# Tuning a minibinder against a protochlorophyllide reductase-like protein

The target is the light-independent protochlorophyllide reductase subunit B-like C-terminal domain-containing protein from Candidatus Omnitrophota.

Target sequence: MSEITWGKEVEVKFKQMLEKIPTVLRPIAQEKVGKRAEKFAQEAGRLKITERDMVDAFFAETPGGFHGPMKVDMESLGIDYTKYGYERDEWKKMFGIK

Starting binder: NNPYYYGSSMAGLGVHDAVDQLKALIAREGKDSAAAQKKISQLREVARMRRRFIEANGKVAEDVYEAYRALVEATN

The two are predicted to dock like this:
Amino acid sequence: MSEITWGKEVEVKFKQMLEKIPTVLRPIAQEKVGKRAEKFAQEAGRLKITERDMVDAFFAETPGGFHGPMKVDMESLGIDYTKYGYERDEWKKMFGIK
Amino acid sequence: NNPYYYGSSMAGLGVHDAVDQLKALIAREGKDSAAAQKKISQLREVARMRRRFIEANGKVAEDVYEAYRALVEATN
């Protein structure tokens, strides 16, 4: 049974993202996103959760209408989700902000 | 002025799971139990923050609105 662990800097960012979530939802979010990120690492045959795994997990577990606010939170924490194929904030395009 | 600033930025993550957990808790221990009332109080706070987000942003995505309604229904 292999033990999958978080990259140290990635775990810091994960916890910072969780701080953006209401306290009552935080344990649920931690479990759902954490398990999904572990699953991504496991499927890739890795023992370390990467920033890509974390970002993919947040997008997979977060309802679509909340992706905009989530992207703002990632940007504020220096997480460049565009490296992993996710588009910049669509609400800015809708309101004519480039 | 970012239209997403007036609420928890990720207030929707885990909402439906939390509602399901509350419903199970109520079925198990009753709505008036200390545990159920504490969870209801916490989720009402999330609903209030979501209401402020909707009011501040006008039209929002349907799943944001549905998450708000689910919280209100579960905590009534």

Every structure and outcome here is computed, and none has been confirmed by experiment.

## The binder's opening loop and neighboring helices

The first mutant is G14S/D63L. Binder G14, in the opening loop, grazes target L25 and I28, while binder D63, in helix 3, hydrogen bonds to the backbone of target G64 and G65. Does the binder become less sticky?

Prediction: Yes, much less sticky, and it has no reliable placement on the target. Leucine cannot make aspartate's side-chain hydrogen bonds, and serine may crowd the loop. The starting design remains the incumbent, the best so far and the base for new mutations.

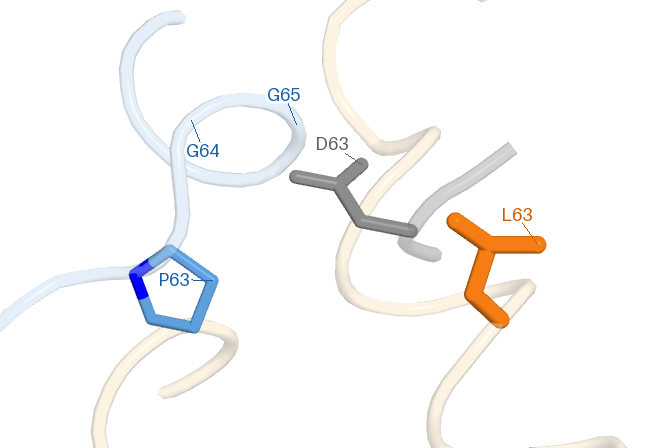
D63L overlaid on the incumbent's pose, with the old side chain gray, the new one orange, and target P63, G64 and G65 blue. Throughout, dashed lines are the polar contacts of just the one model drawn; the description keeps to bonds found in a majority of the models.

Binder P3 makes no lasting contact, while S8, in the same loop, hydrogen bonds to the backbone of target K20. What does P3Y/S8W do to binding?

Prediction: It severely impairs binding, leaving no dependable complex. Tryptophan may be too large for serine's place, and losing proline may loosen the loop.

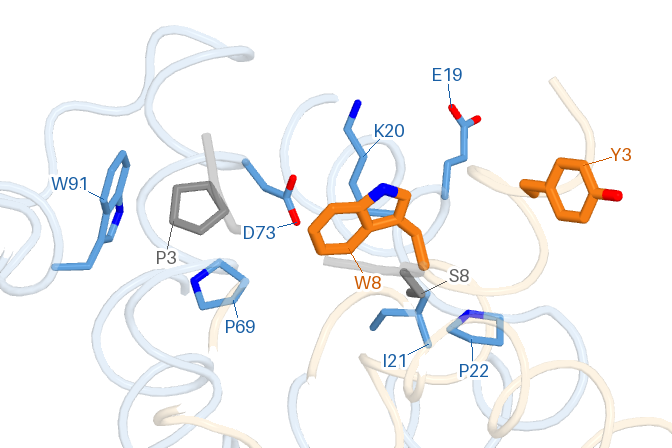
S8W and P3Y overlaid on the incumbent's pose, near target K20, P22, P69 and W91.

Binder Y5, in the loop, brushes target V72, and binder Q42, in helix 2, rests against target V24. How is binding affected by Y5F/Q42E?

Prediction: Positively, and this mutant becomes the incumbent. F5 has no persistent contact and E42 still rests against target V24, so these contacts do not explain the gain.

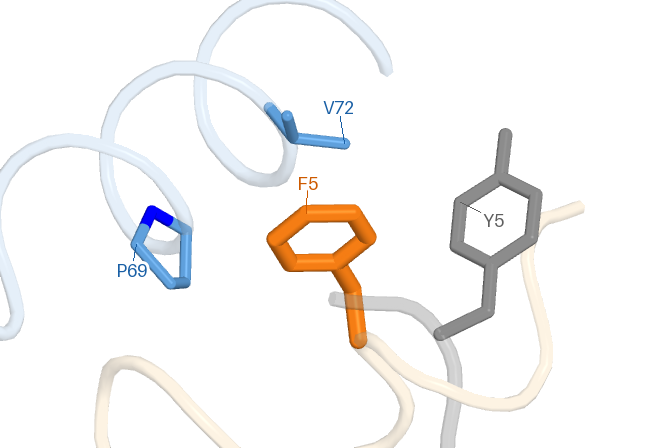
Y5F with target P69 and V72.

Binder H16, in helix 1, has no regular partner on the target, while binder M49, in helix 2, lies against target P22. After H16P/M49R, how well does the binder bind?

Prediction: Probably far less well, and its position becomes uncertain. Proline may disrupt helix 1, and arginine brings charge to a nonpolar contact.

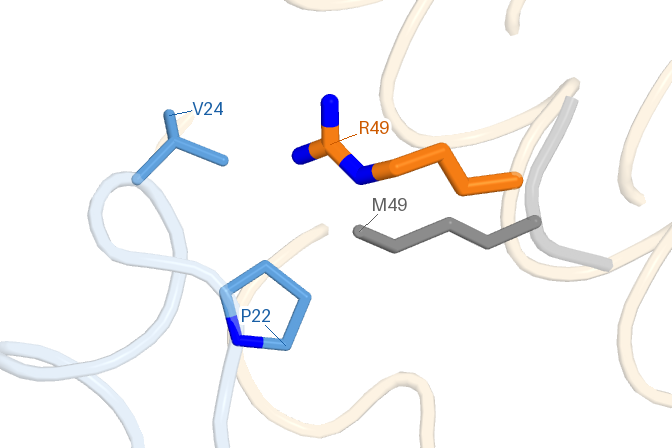
M49R overlaid on the incumbent's pose, beside target P22 and V24.

Binder loop residue A11 skims target P22 and L25. Binder D63 sits against target P63 and bonds to the backbone of target G64 and G65. Which binds more strongly, A11S/D63P or the incumbent?

Prediction: The incumbent, by far. The mutant finds no convincing fit. Like leucine earlier, proline removes the carboxylate at 63, which suggests those backbone bonds matter, though neither mutation is tested alone.

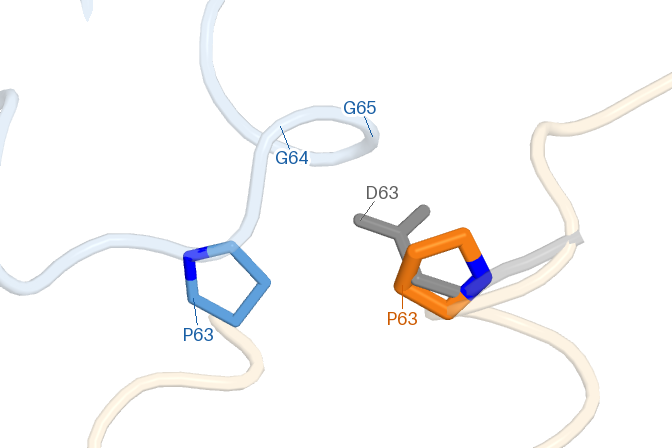
D63P with target P63, G64 and G65.

## The loop and the target's hydrophobic surface

Binder S9 nestles against target P69 and M70, hydrogen bonding to their backbone and to target D73. Binder M10 meets target I21, F58 and M70. Does S9L/M10F make the binder less sticky?

Prediction: Yes, far less. F10 keeps methionine's partners and adds target M17, but L9 holds no stable contact, and binder V46 loses target L25. The missing serine hydroxyl is a plausible cause, although the rigid ring at 10 could also displace the loop.

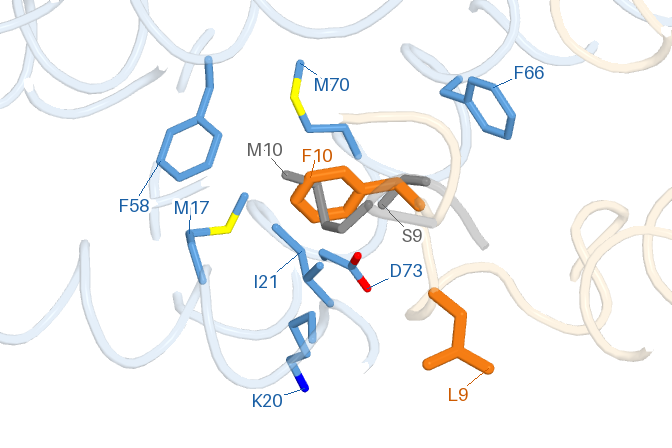
M10F and S9L among target M17, I21, F58, M70 and D73.

Binder G14 lightly touches target L25 and I28, and binder R50, in helix 2, leans on target F66. What does G14N/R50E do to binding?

Prediction: It greatly impairs binding, and no clear arrangement emerges. The loop may need glycine's small size or flexibility, and glutamate is probably a poor partner for an aromatic ring.

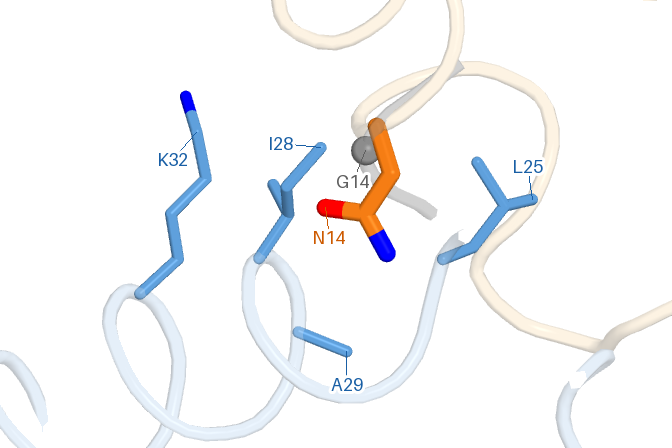
G14N with target L25, I28, A29 and K32.

Binder L13 reaches from the loop to target A29, E61 and T62, while binder K39, in helix 2, just grazes target V24. How is binding affected by L13A/K39E?

Prediction: Very negatively, with no trustworthy placement. Alanine probably leaves empty the space leucine fills, though the charge reversal at 39 may contribute.

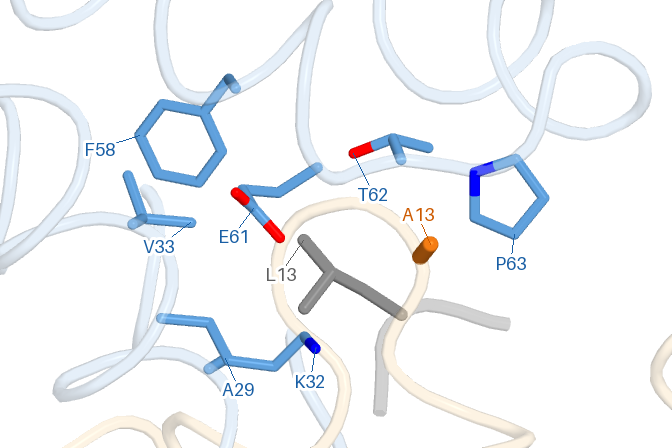
L13A overlaid on the incumbent's pose, near target A29, F58, E61 and T62.

Binder S9 hydrogen bonds with target P69, M70 and D73, and binder G14 brushes target L25 and I28. After S9I/G14V, how well does the binder bind?

Prediction: Probably much less well, and the complex is poorly defined. Both new side chains branch close to the backbone and may distort the loop. Isoleucine also lacks serine's hydroxyl.

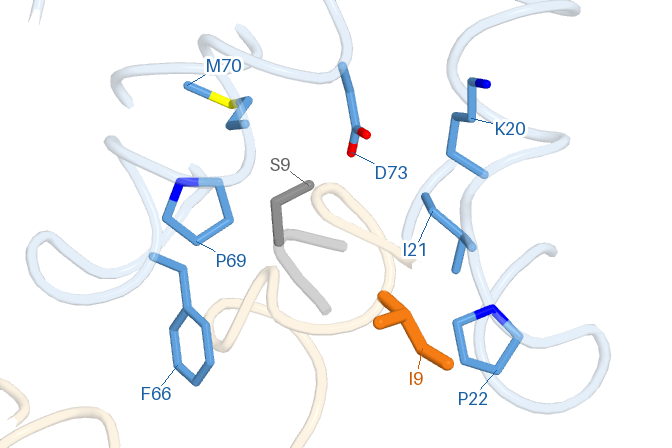
S9I overlaid on the incumbent's pose, near target K20, P69, M70 and D73.

S9E/L13F replaces the binder serine that bonds to target D73 and the leucine that meets target A29, E61 and T62. Which binds more strongly, mutant or incumbent?

Prediction: The incumbent, by a wide margin, as the mutant cannot be placed with confidence. Glutamate may be repelled by target D73, and phenylalanine may fit leucine's space poorly.

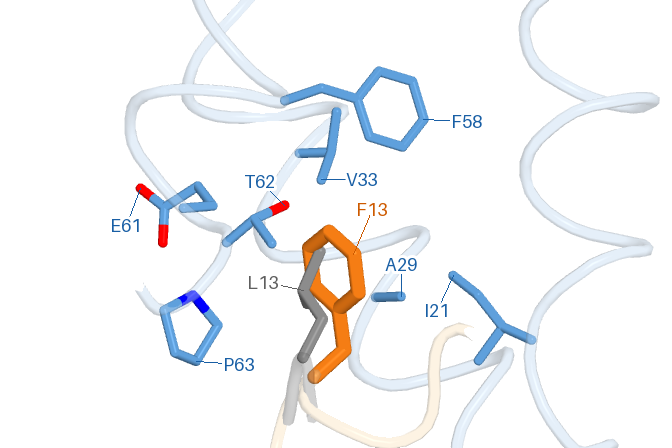
L13F among target A29, V33, F58, E61 and T62.

## The helices facing target V24, I28 and K32

Binder A18, in helix 1, has only glancing contact with target L25 and I28, and binder E42 rests against target V24. Does A18L/E42R make the binder less sticky?

Prediction: Yes, much less, with no settled position on the target. Leucine may overfill the space at 18, or positive charge may be unwelcome at 42.

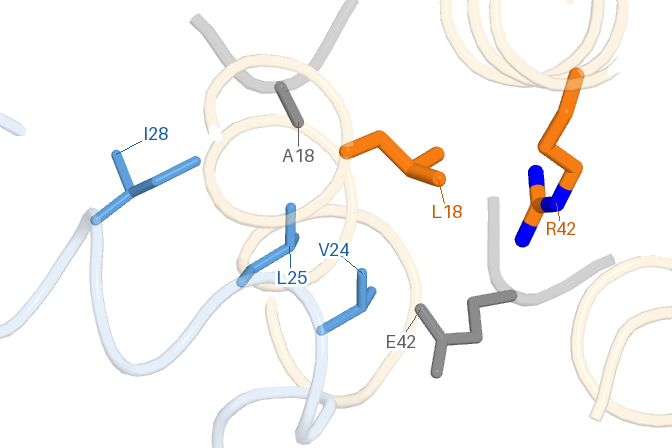
E42R and A18L overlaid on the incumbent's pose, beside target V24, L25 and I28.

Binder F5 has no consistent contact. Binder D17, in helix 1, touches target I28 and forms a salt bridge with target K32. What does F5Y/D17V do to binding?

Prediction: It sharply impairs binding, and the binder's placement is uncertain. The starting design accommodates Y5, so suspicion falls on valine, which cannot pair with lysine's charge and is less suited to helices.

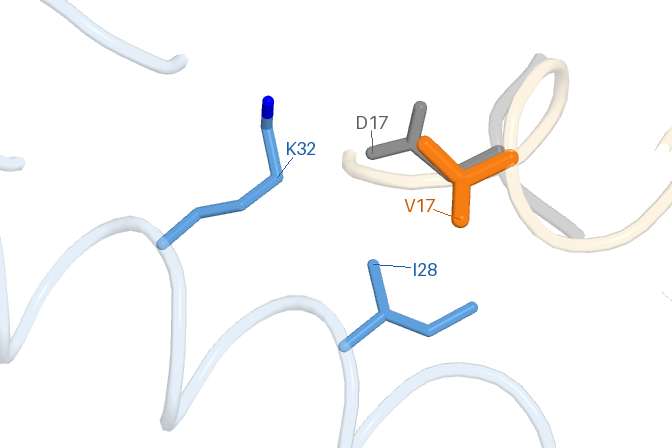
D17V with target I28 and K32.

Binder L13 contacts target A29, E61 and T62, and binder D17 pairs with target K32 beside I28. How is binding affected by L13F/D17E?

Prediction: Very negatively. F13 adds target K32 and V33 to its contacts, but E17 touches target I28 without forming the salt bridge, and binder S9 loses its backbone bond to target P69. The ring may shift both the lysine and the loop, so more contact need not mean a better fit.

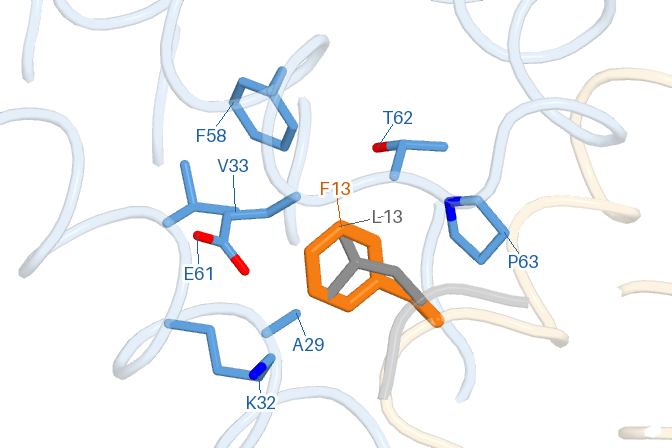
L13F among target A29, K32, V33, E61 and T62.

D17E/R50I lengthens the binder's acidic side chain beside target I28 and K32 and replaces the arginine lying against target F66. After these mutations, how well does the binder bind?

Prediction: Probably far better, and this mutant becomes the incumbent. E17 keeps the salt bridge and lies against both target I28 and K32, while I50 meets target F66. Binder L13 gains target F58, although binder S9 loses its backbone bond to target P69 and its packing against M70.

Isoleucine plausibly gives the aromatic ring a better nonpolar partner, and glutamate may reach the lysine more comfortably. Neither is isolated, and the preceding mutant shows that E17 does not guarantee a gain.

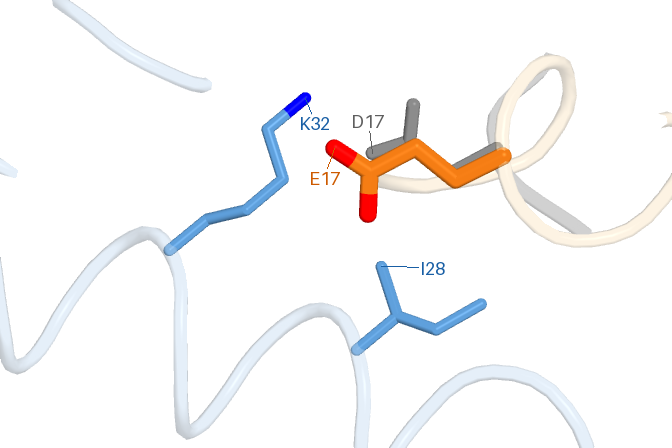
D17E with target I28 and K32.

## Contacts around target P22, I28 and F66

Binder Q21, in helix 1, touches target I28, and binder F53 covers target F66 and P69. Which binds more strongly, Q21M/F53M or the incumbent?

Prediction: Neither. They look equivalent, so the incumbent stays. Both methionines keep the existing contacts, and binder K39 settles against target V24. These positions seem to accept another side chain of comparable reach.

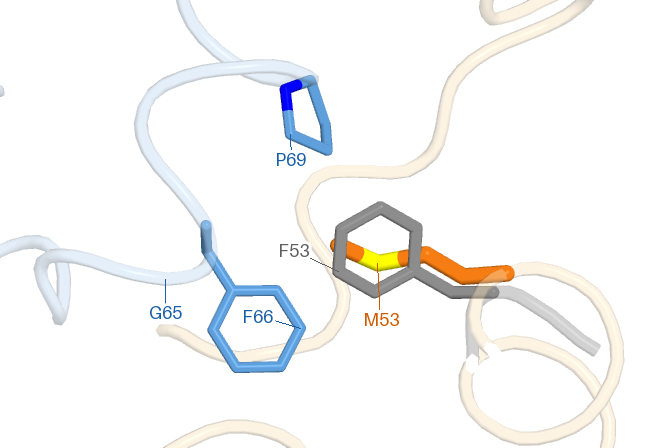
F53M with target G65, F66 and P69.

Binder E17 lies along target I28 and K32, forming the salt bridge, and binder V46, in helix 2, fits against target P22 and L25. Does E17L/V46W make the binder less sticky?

Prediction: Yes, far less, and no reliable complex emerges. Leucine cannot form the salt bridge, and tryptophan is probably too bulky for valine's niche.

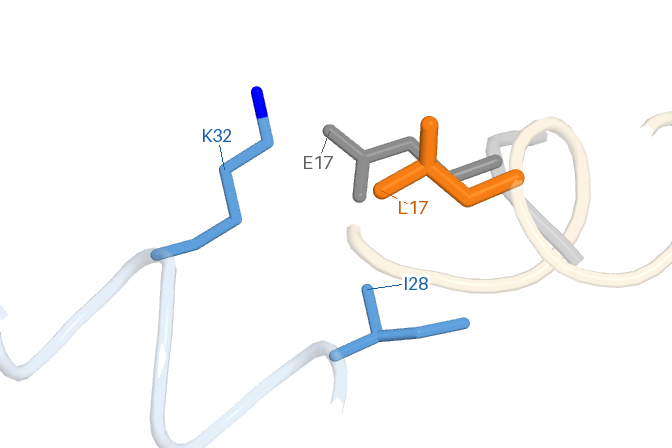
E17L with target I28 and K32.

Binder L13 now contacts target A29, F58 and T62, while binder K39 only brushes target V24. What does L13M/K39G do to binding?

Prediction: It impairs binding. M13 keeps leucine's partners and adds target V33 and E61, while G39 makes no sustained contact. Glycine may destabilize helix 2, or flexible methionine may cost more to hold in place.

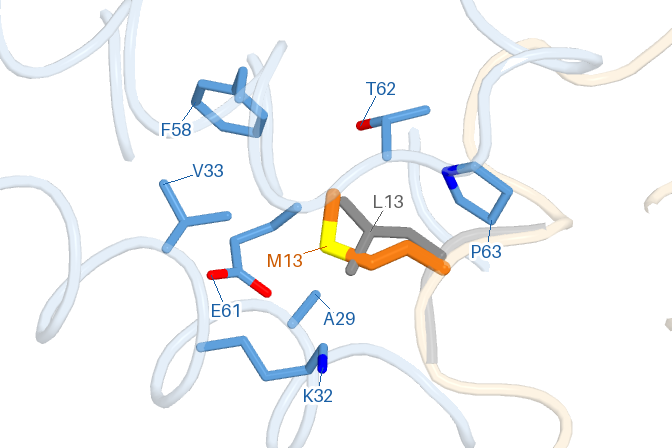
L13M among target A29, V33, F58, E61 and T62.

Binder F5 now grazes target V72, and binder L43, in helix 2, presses against target V24. How is binding affected by F5R/L43R?

Prediction: Negatively. R5 has no steady partner, and R43 scarcely reaches target V24. Binder V46 loses target P22, though binder L13 gains target V33. Charge at 43 probably loosens this nonpolar patch.

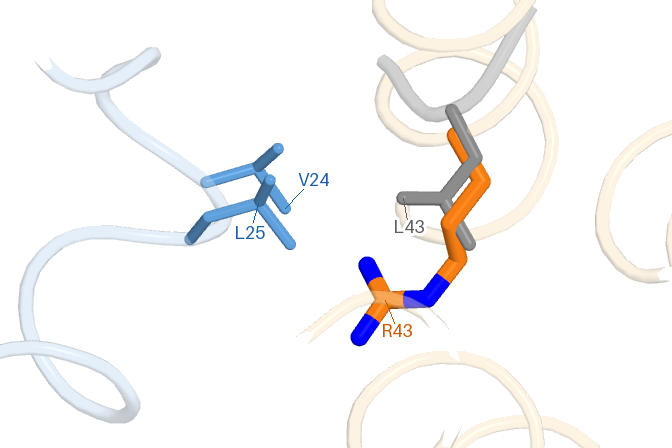
L43R with target V24 and L25.

Binder M49 rests on target P22, and binder F53 on target F66 and P69. After M49F/F53A, how well does the binder bind?

Prediction: Probably less well. F49 only skims target P22, and A53 makes no lasting contact. Since methionine preserves the contacts at 53, alanine seems too short, though the weaker contact at 49 may also matter.

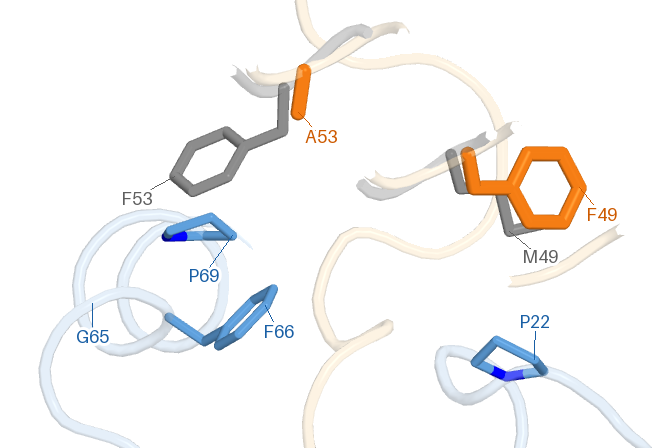
F53A and M49F with target P22, G65, F66 and P69.

## The whole interface

The best design by these predictions carries Y5F/D17E/Q42E/R50I. Its modelled interface is confident, and it is expected to bind far better than the starting design.

Final binder: NNPYFYGSSMAGLGVHEAVDQLKALIAREGKDSAAAQKKISELREVARMIRRFIEANGKVAEDVYEAYRALVEATN

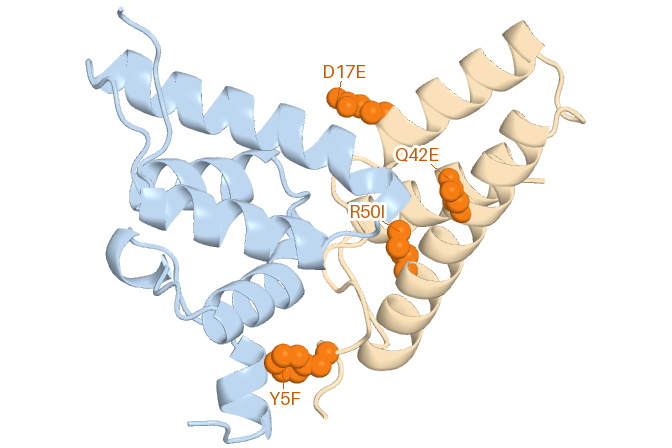
The final complex, with the target pale blue, the binder pale orange, and side chains that differ from the start as orange spheres.

The predictions favor a closely fitted loop backed by helices that cover the target's nonpolar patches. Because mutations come in pairs, the preferences of single positions remain inferences.

In the binder's loop, they favor a small hydrogen-bonding serine at 9 for target D73, and glycine at 14. Hydrophobic M10 lies against target M17, I21, F58 and M70, and L13 against target A29, F58 and T62. Binder Y4, never varied, covers target G68, P69 and W91.

In the helices, they favor acidic side chains at 17, for the salt bridge to target K32, and at 63, for the backbone of target G64 and G65. Medium-sized nonpolar residues at 43, 46 and 49 suit the patch formed by target P22, V24 and L25, with binder E42 alongside. Binder I50, F53, V64 and A67 surround target F66, and methionine appears acceptable at 53 and 21.

The predictions argue against adding bulk at binder positions 8, 9, 14, 18 or 46, swapping L13 for alanine or phenylalanine, and removing the acids at 17 or 63. They also disfavor mutants that put proline or glycine into the helices, arginine at 43 or 49, or a side chain at 53 too short to reach the target.